The target is ParB domain protein nuclease: MNIFIKDILSIQPSQLYINKEKLGRVNKYLDSVNIEDINPLPIKKIGNNIFFTDGHTRAYALYKRGIRKIKVYWDKDDLDWDFYLNCVCLCKEEKIYSIKDLEDKIVDPEDYFELWIKRCEKMYDDLKASSN

The starting binder is a nanobody, numbered sequentially along its chain: QVQLVEYGGGSVQAGGYLRLSCVASGSILIDNIAGWYRQAPGKERELVASIGVVGRTNYADSVKGRFTISRDNAKNTVYLQMNSLKPEDTAVYYCAAIDTDGNGLAYWGQGTQVTVSS

This is the structural model for those sequences.
């Protein structure tokens, strides 16, 4: 795993909402550890898009703590990149271009489930139904 | 405090079936990877099956085609349907939630015994 440093605001989100309850748990965790011991965040480059594949809640929590330079690595997992690119498109449509833009997207768990999880499940199912 | 509790373990003859469930408090299962792990005596704990926040599943090669992981977010519950059980499946089965935003912090249940007799 090759770890390098990027500006947290230069990375495109692929998640439109932040679960407020999870943010609370992540903040509690970050209070208990040394920032240097935190694992790098996964990113992917496809075409002109460099985006987070995971770790949006932790990225947001780090941003709110004044952290701008983060450890990252290229995600080499075999993920569903059509699904991720659709998620990136949804973020851009709502003018979410960096983690700071998620400030108004922090919602309680019920809204997170209804507005994001269910939407992602439907989008994923639709993509799988259209493929062989 | 976050709690994960496994149900459905027991003894069954080879070829039989069991369904495990894992019930969680709070939203720990909604927004994290969930999984089933098992540990036989004298062996290391191994991943059996995992299910992502959105529908993606992974299985150990030894259980593919026989076991199915699923989740019911309305009930804060994750299931493991175990069919065509073999003596080699005998182990303590653990439910886990993996918080990748929490730096891979895992929340573990207490485990439930599964015993498959020939």

Every structure and every effect on binding described here is computed rather than measured.

Does mutating the nanobody with D31Y and N103W compromise predicted binding relative to the parent sequence?

Prediction: Yes, severely. In the parent, D31 in CDR1 forms a salt bridge with target K22 and hydrogen bonds with target N19 and Y112, while N103 in CDR3 hydrogen-bonds to target Y29, R58 and the N39 backbone. The mutant cannot be placed reliably on the target. Bulky aromatics probably disrupt these polar contacts, though either mutation could be responsible.

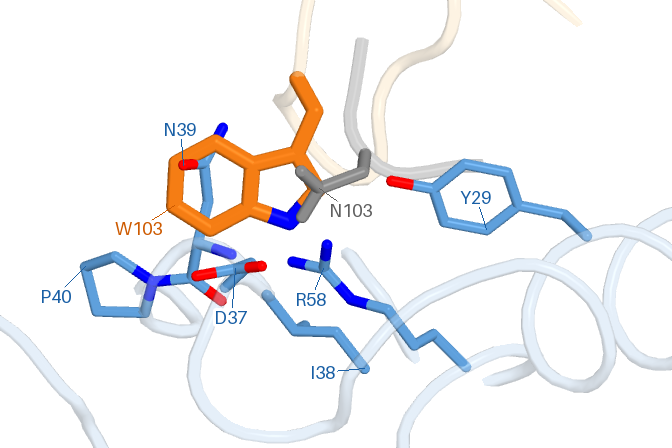
N103W is overlaid on the parent's pose near target Y29, N39 and R58, with the old side chain gray, the new one orange and target residues blue. These views use one predicted model apiece and draw its polar contacts as dashes; only those that persist from model to model count as bonds in the text.

What do S27G and I28T do to predicted affinity for the target?

Prediction: They reduce it sharply. In CDR1, S27 hydrogen-bonds to target E21 through both side chain and backbone, and I28 rests against target R25. Glycine removes the hydroxyl and threonine offers less nonpolar surface. Either loss may matter, but the mutant has no dependable model to check.

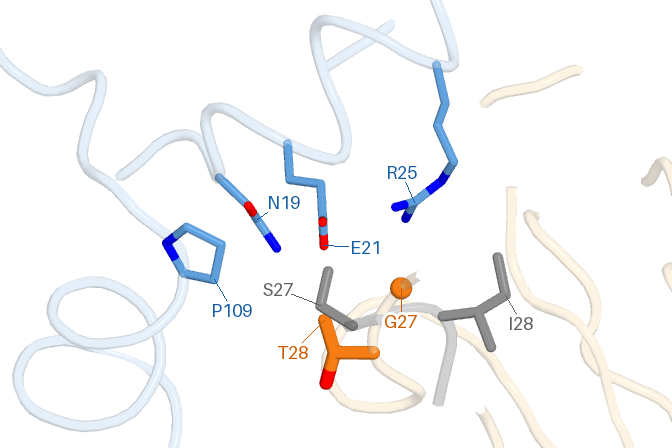
S27G and I28T are superimposed on the parent's pose beside target E21 and R25.

Would the I28N, G102R mutant be expected to bind better or worse than the parent sequence?

Prediction: Much worse, with no clear binding mode. Asparagine replaces the hydrophobic side chain lying against target R25. In CDR3, G102 only grazes target V26 and Y29, and an arginine there could be repelled by target K22 and R25. The two effects cannot be separated.

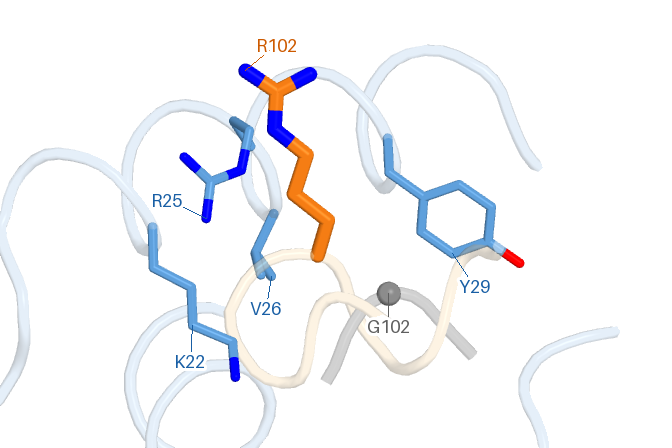
G102R is laid onto the parent's pose among target K22, R25, V26 and Y29.

Good or bad for modelled binding: R56N?

Prediction: Bad. R56 in CDR2 makes only glancing contact with target L79 and D80, and the mutant's placement is uncertain, so the contacts explain little. A long, positive side chain may suit this acidic loop better than a short, neutral one.

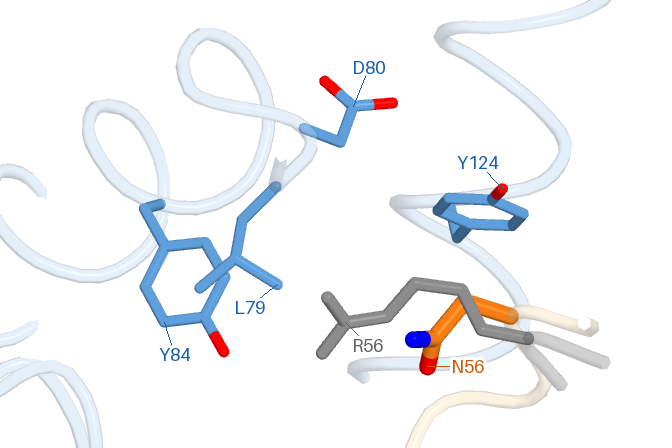
R56N is shown with target L79, D80, Y84 and Y124.

Do I28S and R56V weaken computed binding relative to the parent sequence?

Prediction: Yes, greatly. Serine has little of the hydrocarbon that I28 lays against target R25, and valine removes the positive charge near target D80. Both are plausible costs, although no trustworthy complex emerges to show the new contacts.

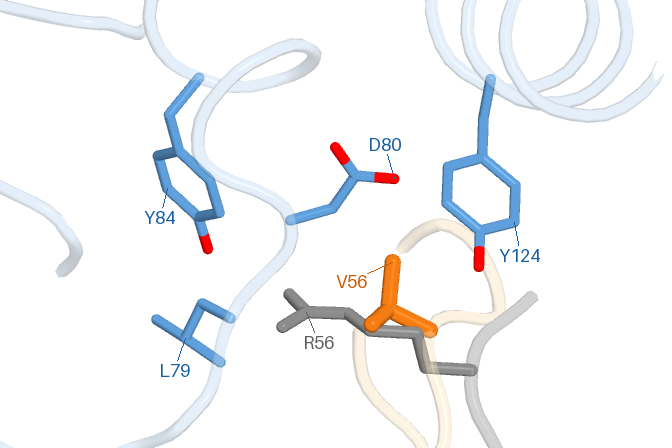
R56V appears near target L79, D80, Y84 and Y124.

What happens to predicted affinity with D31V and N103P?

Prediction: It falls steeply, and the binding geometry is unresolved. Valine cannot reproduce the salt bridge from D31 to target K22. Proline lacks the amide that N103 offers target Y29 and R58, and it may also distort CDR3. Either mutation could account for the drop.

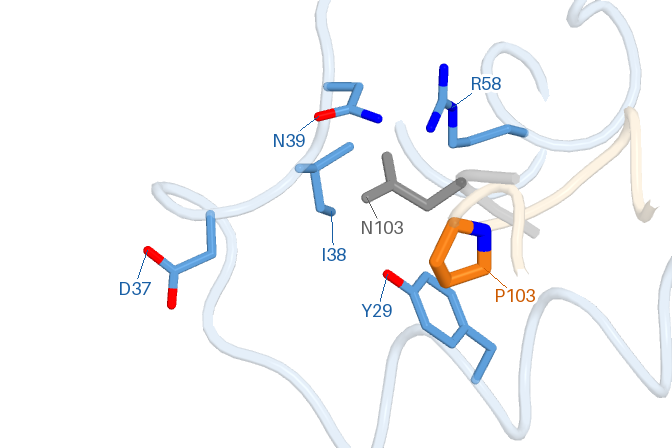
N103P is overlaid on the parent's pose beside target Y29, N39 and R58.

Should the R56K, N103R mutant bind better or worse than the parent sequence in the model?

Prediction: Far worse. Lysine keeps the charge near target D80, while arginine puts a positive group where N103 hydrogen-bonds to target R58. Repulsion there is a reasonable suspicion, but the mutant has no reliable pose and R56K may contribute.

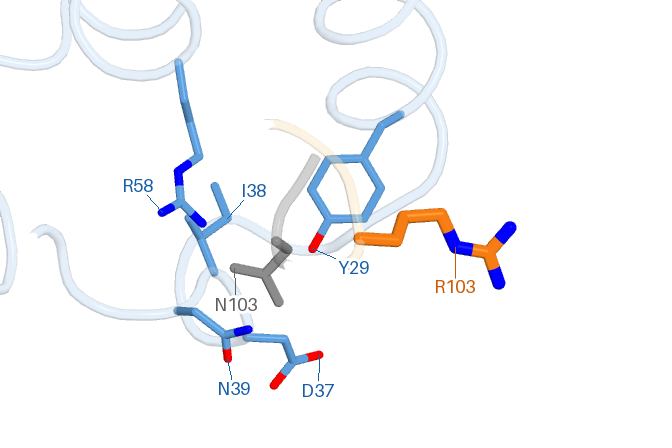
N103R is shown with target Y29, D37, N39 and R58.

Is N32V good or bad for predicted binding?

Prediction: Bad. N32 in CDR1 hydrogen-bonds to target K22, which also pairs with binder D31, D99 and D101. Valine's side chain cannot accept that bond, so it probably leaves the lysine less well satisfied. How the mutant would sit remains unclear.

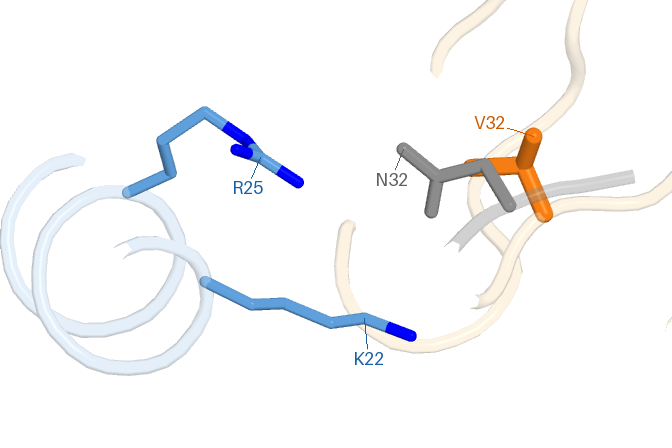
N32V appears beside target K22 and R25.

Are D31G and D101Y expected to compromise binding relative to the parent sequence?

Prediction: Yes, by a wide margin. Both aspartates form salt bridges with target K22, and D101 in CDR3 also hydrogen-bonds to the backbone of target H56, T57 and R58. No convincing pose is found for the mutant. Lost charge or a ring crowding this snug site could explain the result.

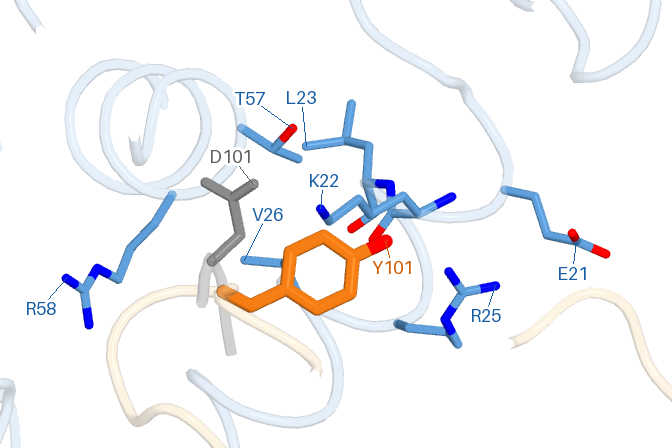
D101Y is superimposed on the parent's pose near target K22, V26, T57 and R58.

What does I30L do to computed affinity?

Prediction: It raises it. I30 in CDR1 merely brushes target I117, whereas leucine settles against target Y112, F113 and I117. Moving the side chain's branch outward seems to fit this hydrophobic helix surface better, even though binder D101 loses hydrogen bonds to target T57 and the H56 backbone. I30L joins the parent sequence.

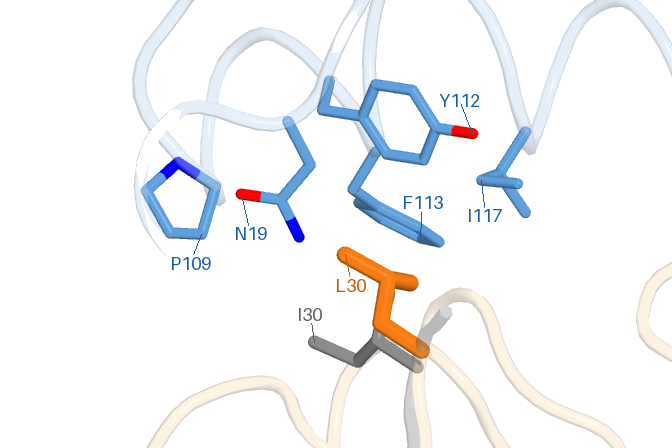
I30L is shown with target Y112, F113 and I117.

Would the A34G, T57A mutant be predicted to bind better or worse than the parent sequence?

Prediction: Better. Neither binder position, 34 in CDR1 or 57 in CDR2, touches the target consistently before or after, so direct contacts do not explain the gain. The loops may settle differently: binder D31 trades contacts with target N19 and R25 for the K22 salt bridge and Y112 hydrogen bond also seen in the starting design. Both mutations are kept.

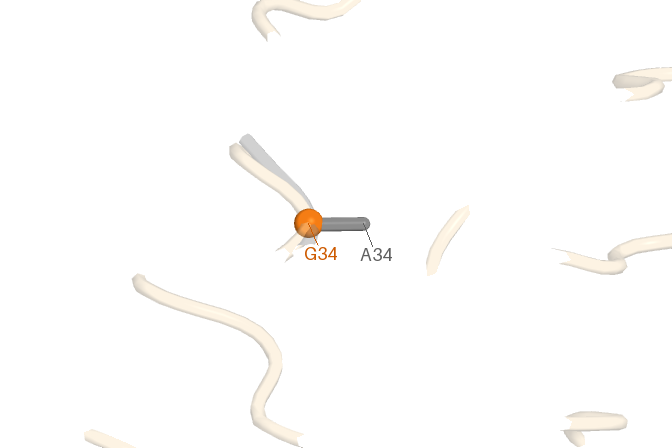
A34G is shown with no target residue close enough to draw.

Good or bad for expected binding: R56G?

Prediction: Bad, so arginine stays. R56 lightly touches target D78, L79, D80 and Y124, and glycine keeps no lasting contact. Together with R56N, this suggests that attraction to the acidic loop matters even without close packing.

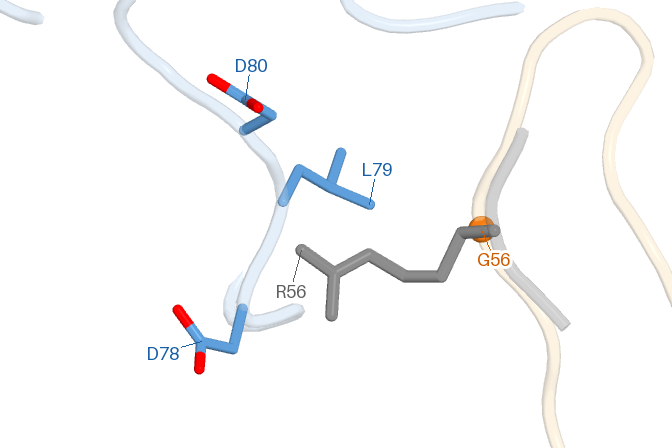
R56G appears beside target D78, L79 and D80.

Does G102Y impair modelled binding relative to the parent sequence?

Prediction: Yes, severely, and it is discarded. Glycine skims target V26 and Y29, while tyrosine lies against Y29, and binder D31 loses its hydrogen bond to target Y112. The ring may nudge the nanobody out of position, but these contacts hardly explain so large a drop.

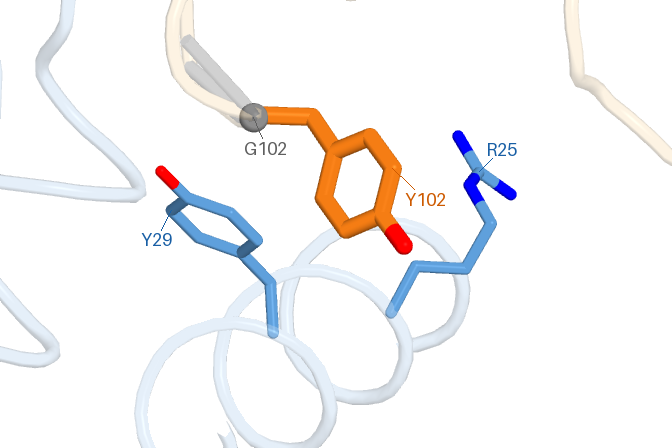
G102Y is shown with target R25 and Y29.

What do G52P and G104N do to predicted affinity?

Prediction: They increase it. Position 52 in CDR2 has no persistent target contact either way, and N104 in CDR3 just reaches target N39. Elsewhere, binder V53 and V54 gain packing against target I117 and F83, respectively, and the D101 backbone gains a hydrogen bond to target R58, while L30 leaves I117. Proline may brace CDR2, but neither mutation is tested alone. Both carry forward.

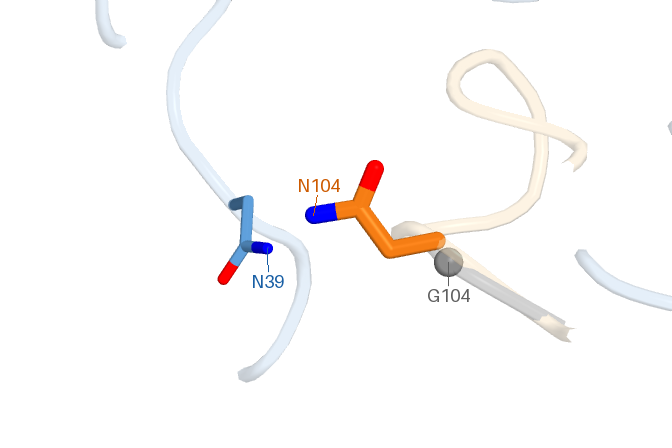
G104N appears next to target N39.

Is the S27H, G102I mutant expected to bind better or worse than the parent sequence?

Prediction: Better. H27 keeps a hydrogen bond to target E21 and contact with P109, but lacks serine's bond to target N19 and its backbone bond to E21. Where glycine only grazes target Y29, I102 nestles against R25, V26 and Y29. Binder D101 gains contact with target V26, although it and N103 give up some hydrogen bonds. Isoleucine may fit this helix face in a way tyrosine and arginine do not, but its share of the gain is unknown. Both mutations enter the parent sequence.

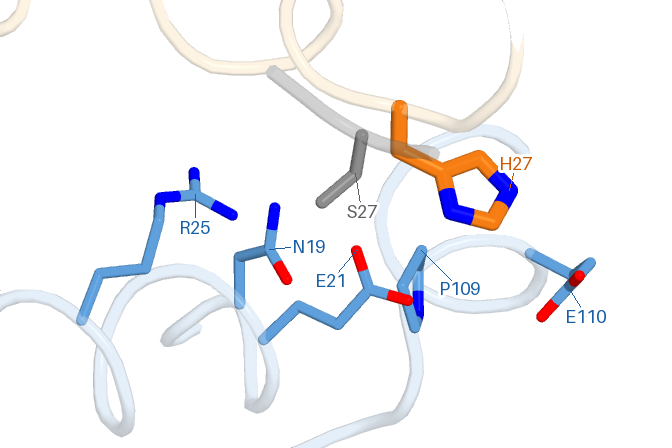
S27H is shown with target N19, E21 and P109.

Good or bad for computed binding: L30M with G55V?

Prediction: Bad, so neither is kept. Methionine retains leucine's contacts with target P109 and F113 but loses Y112. In CDR2, V55 presses against target F83 and Y124, where glycine only skirts D80 and Y124. Binder D31 also loses its salt bridge to target K22, so the losses in CDR1 may outweigh the added packing.

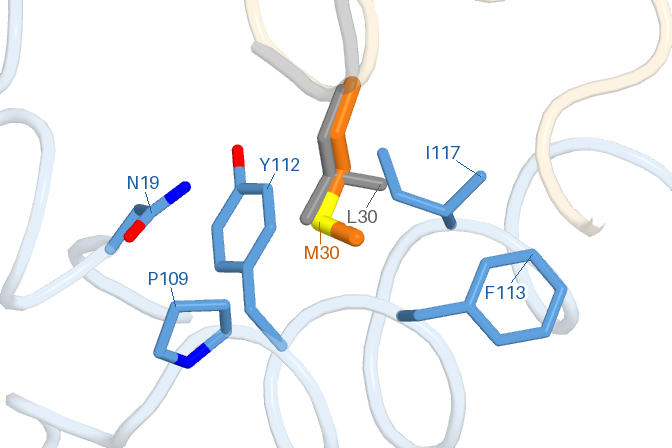
L30M appears among target P109, Y112, F113 and I117.

The best design overall carries S27H, I30L, A34G, G52P, T57A, G102I and G104N, and is predicted to bind far better than the start: QVQLVEYGGGSVQAGGYLRLSCVASGHILLDNIGGWYRQAPGKERELVASIPVVGRANYADSVKGRFTISRDNAKNTVYLQMNSLKPEDTAVYYCAAIDTDINNLAYWGQGTQVTVSS

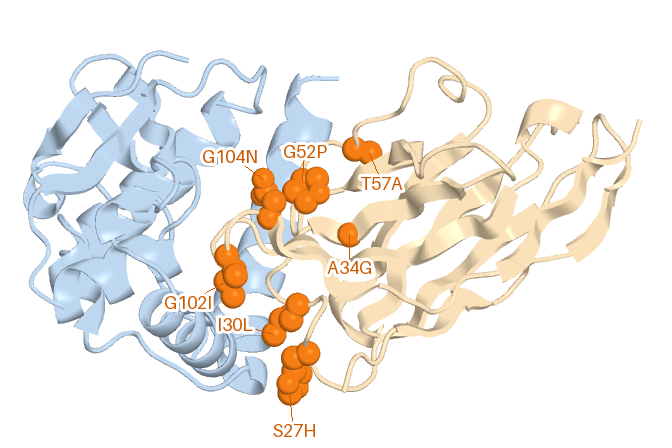
The final complex shows the target in pale blue and the binder in pale orange, with side chains that differ from the start as orange spheres.

This confidently modelled interface and the mutants together indicate what the target wants. The predictions favor acidic and polar side chains around target K22, supplied by binder D31, D99, D101 and N32. They also favor arginine at binder position 56, which in the final model forms salt bridges with target D78 and D80. Hydrogen-bonding side chains at binder positions 27, 100 and 103 meet target E21, D54 and N39, respectively.

Around these polar contacts, the predictions favor aliphatic side chains of matching shape: binder L30 against target P109, Y112 and F113, V53 against target I117, V54 against target F83 and Y124, I28 against target R25, and I102 along target R25, V26 and Y29. They disfavor valine at binder position 32, asparagine or glycine at 56, and tyrosine at 102. Replacing binder I28, D31, D101 or N103 also looks risky, though that evidence comes only from paired mutations.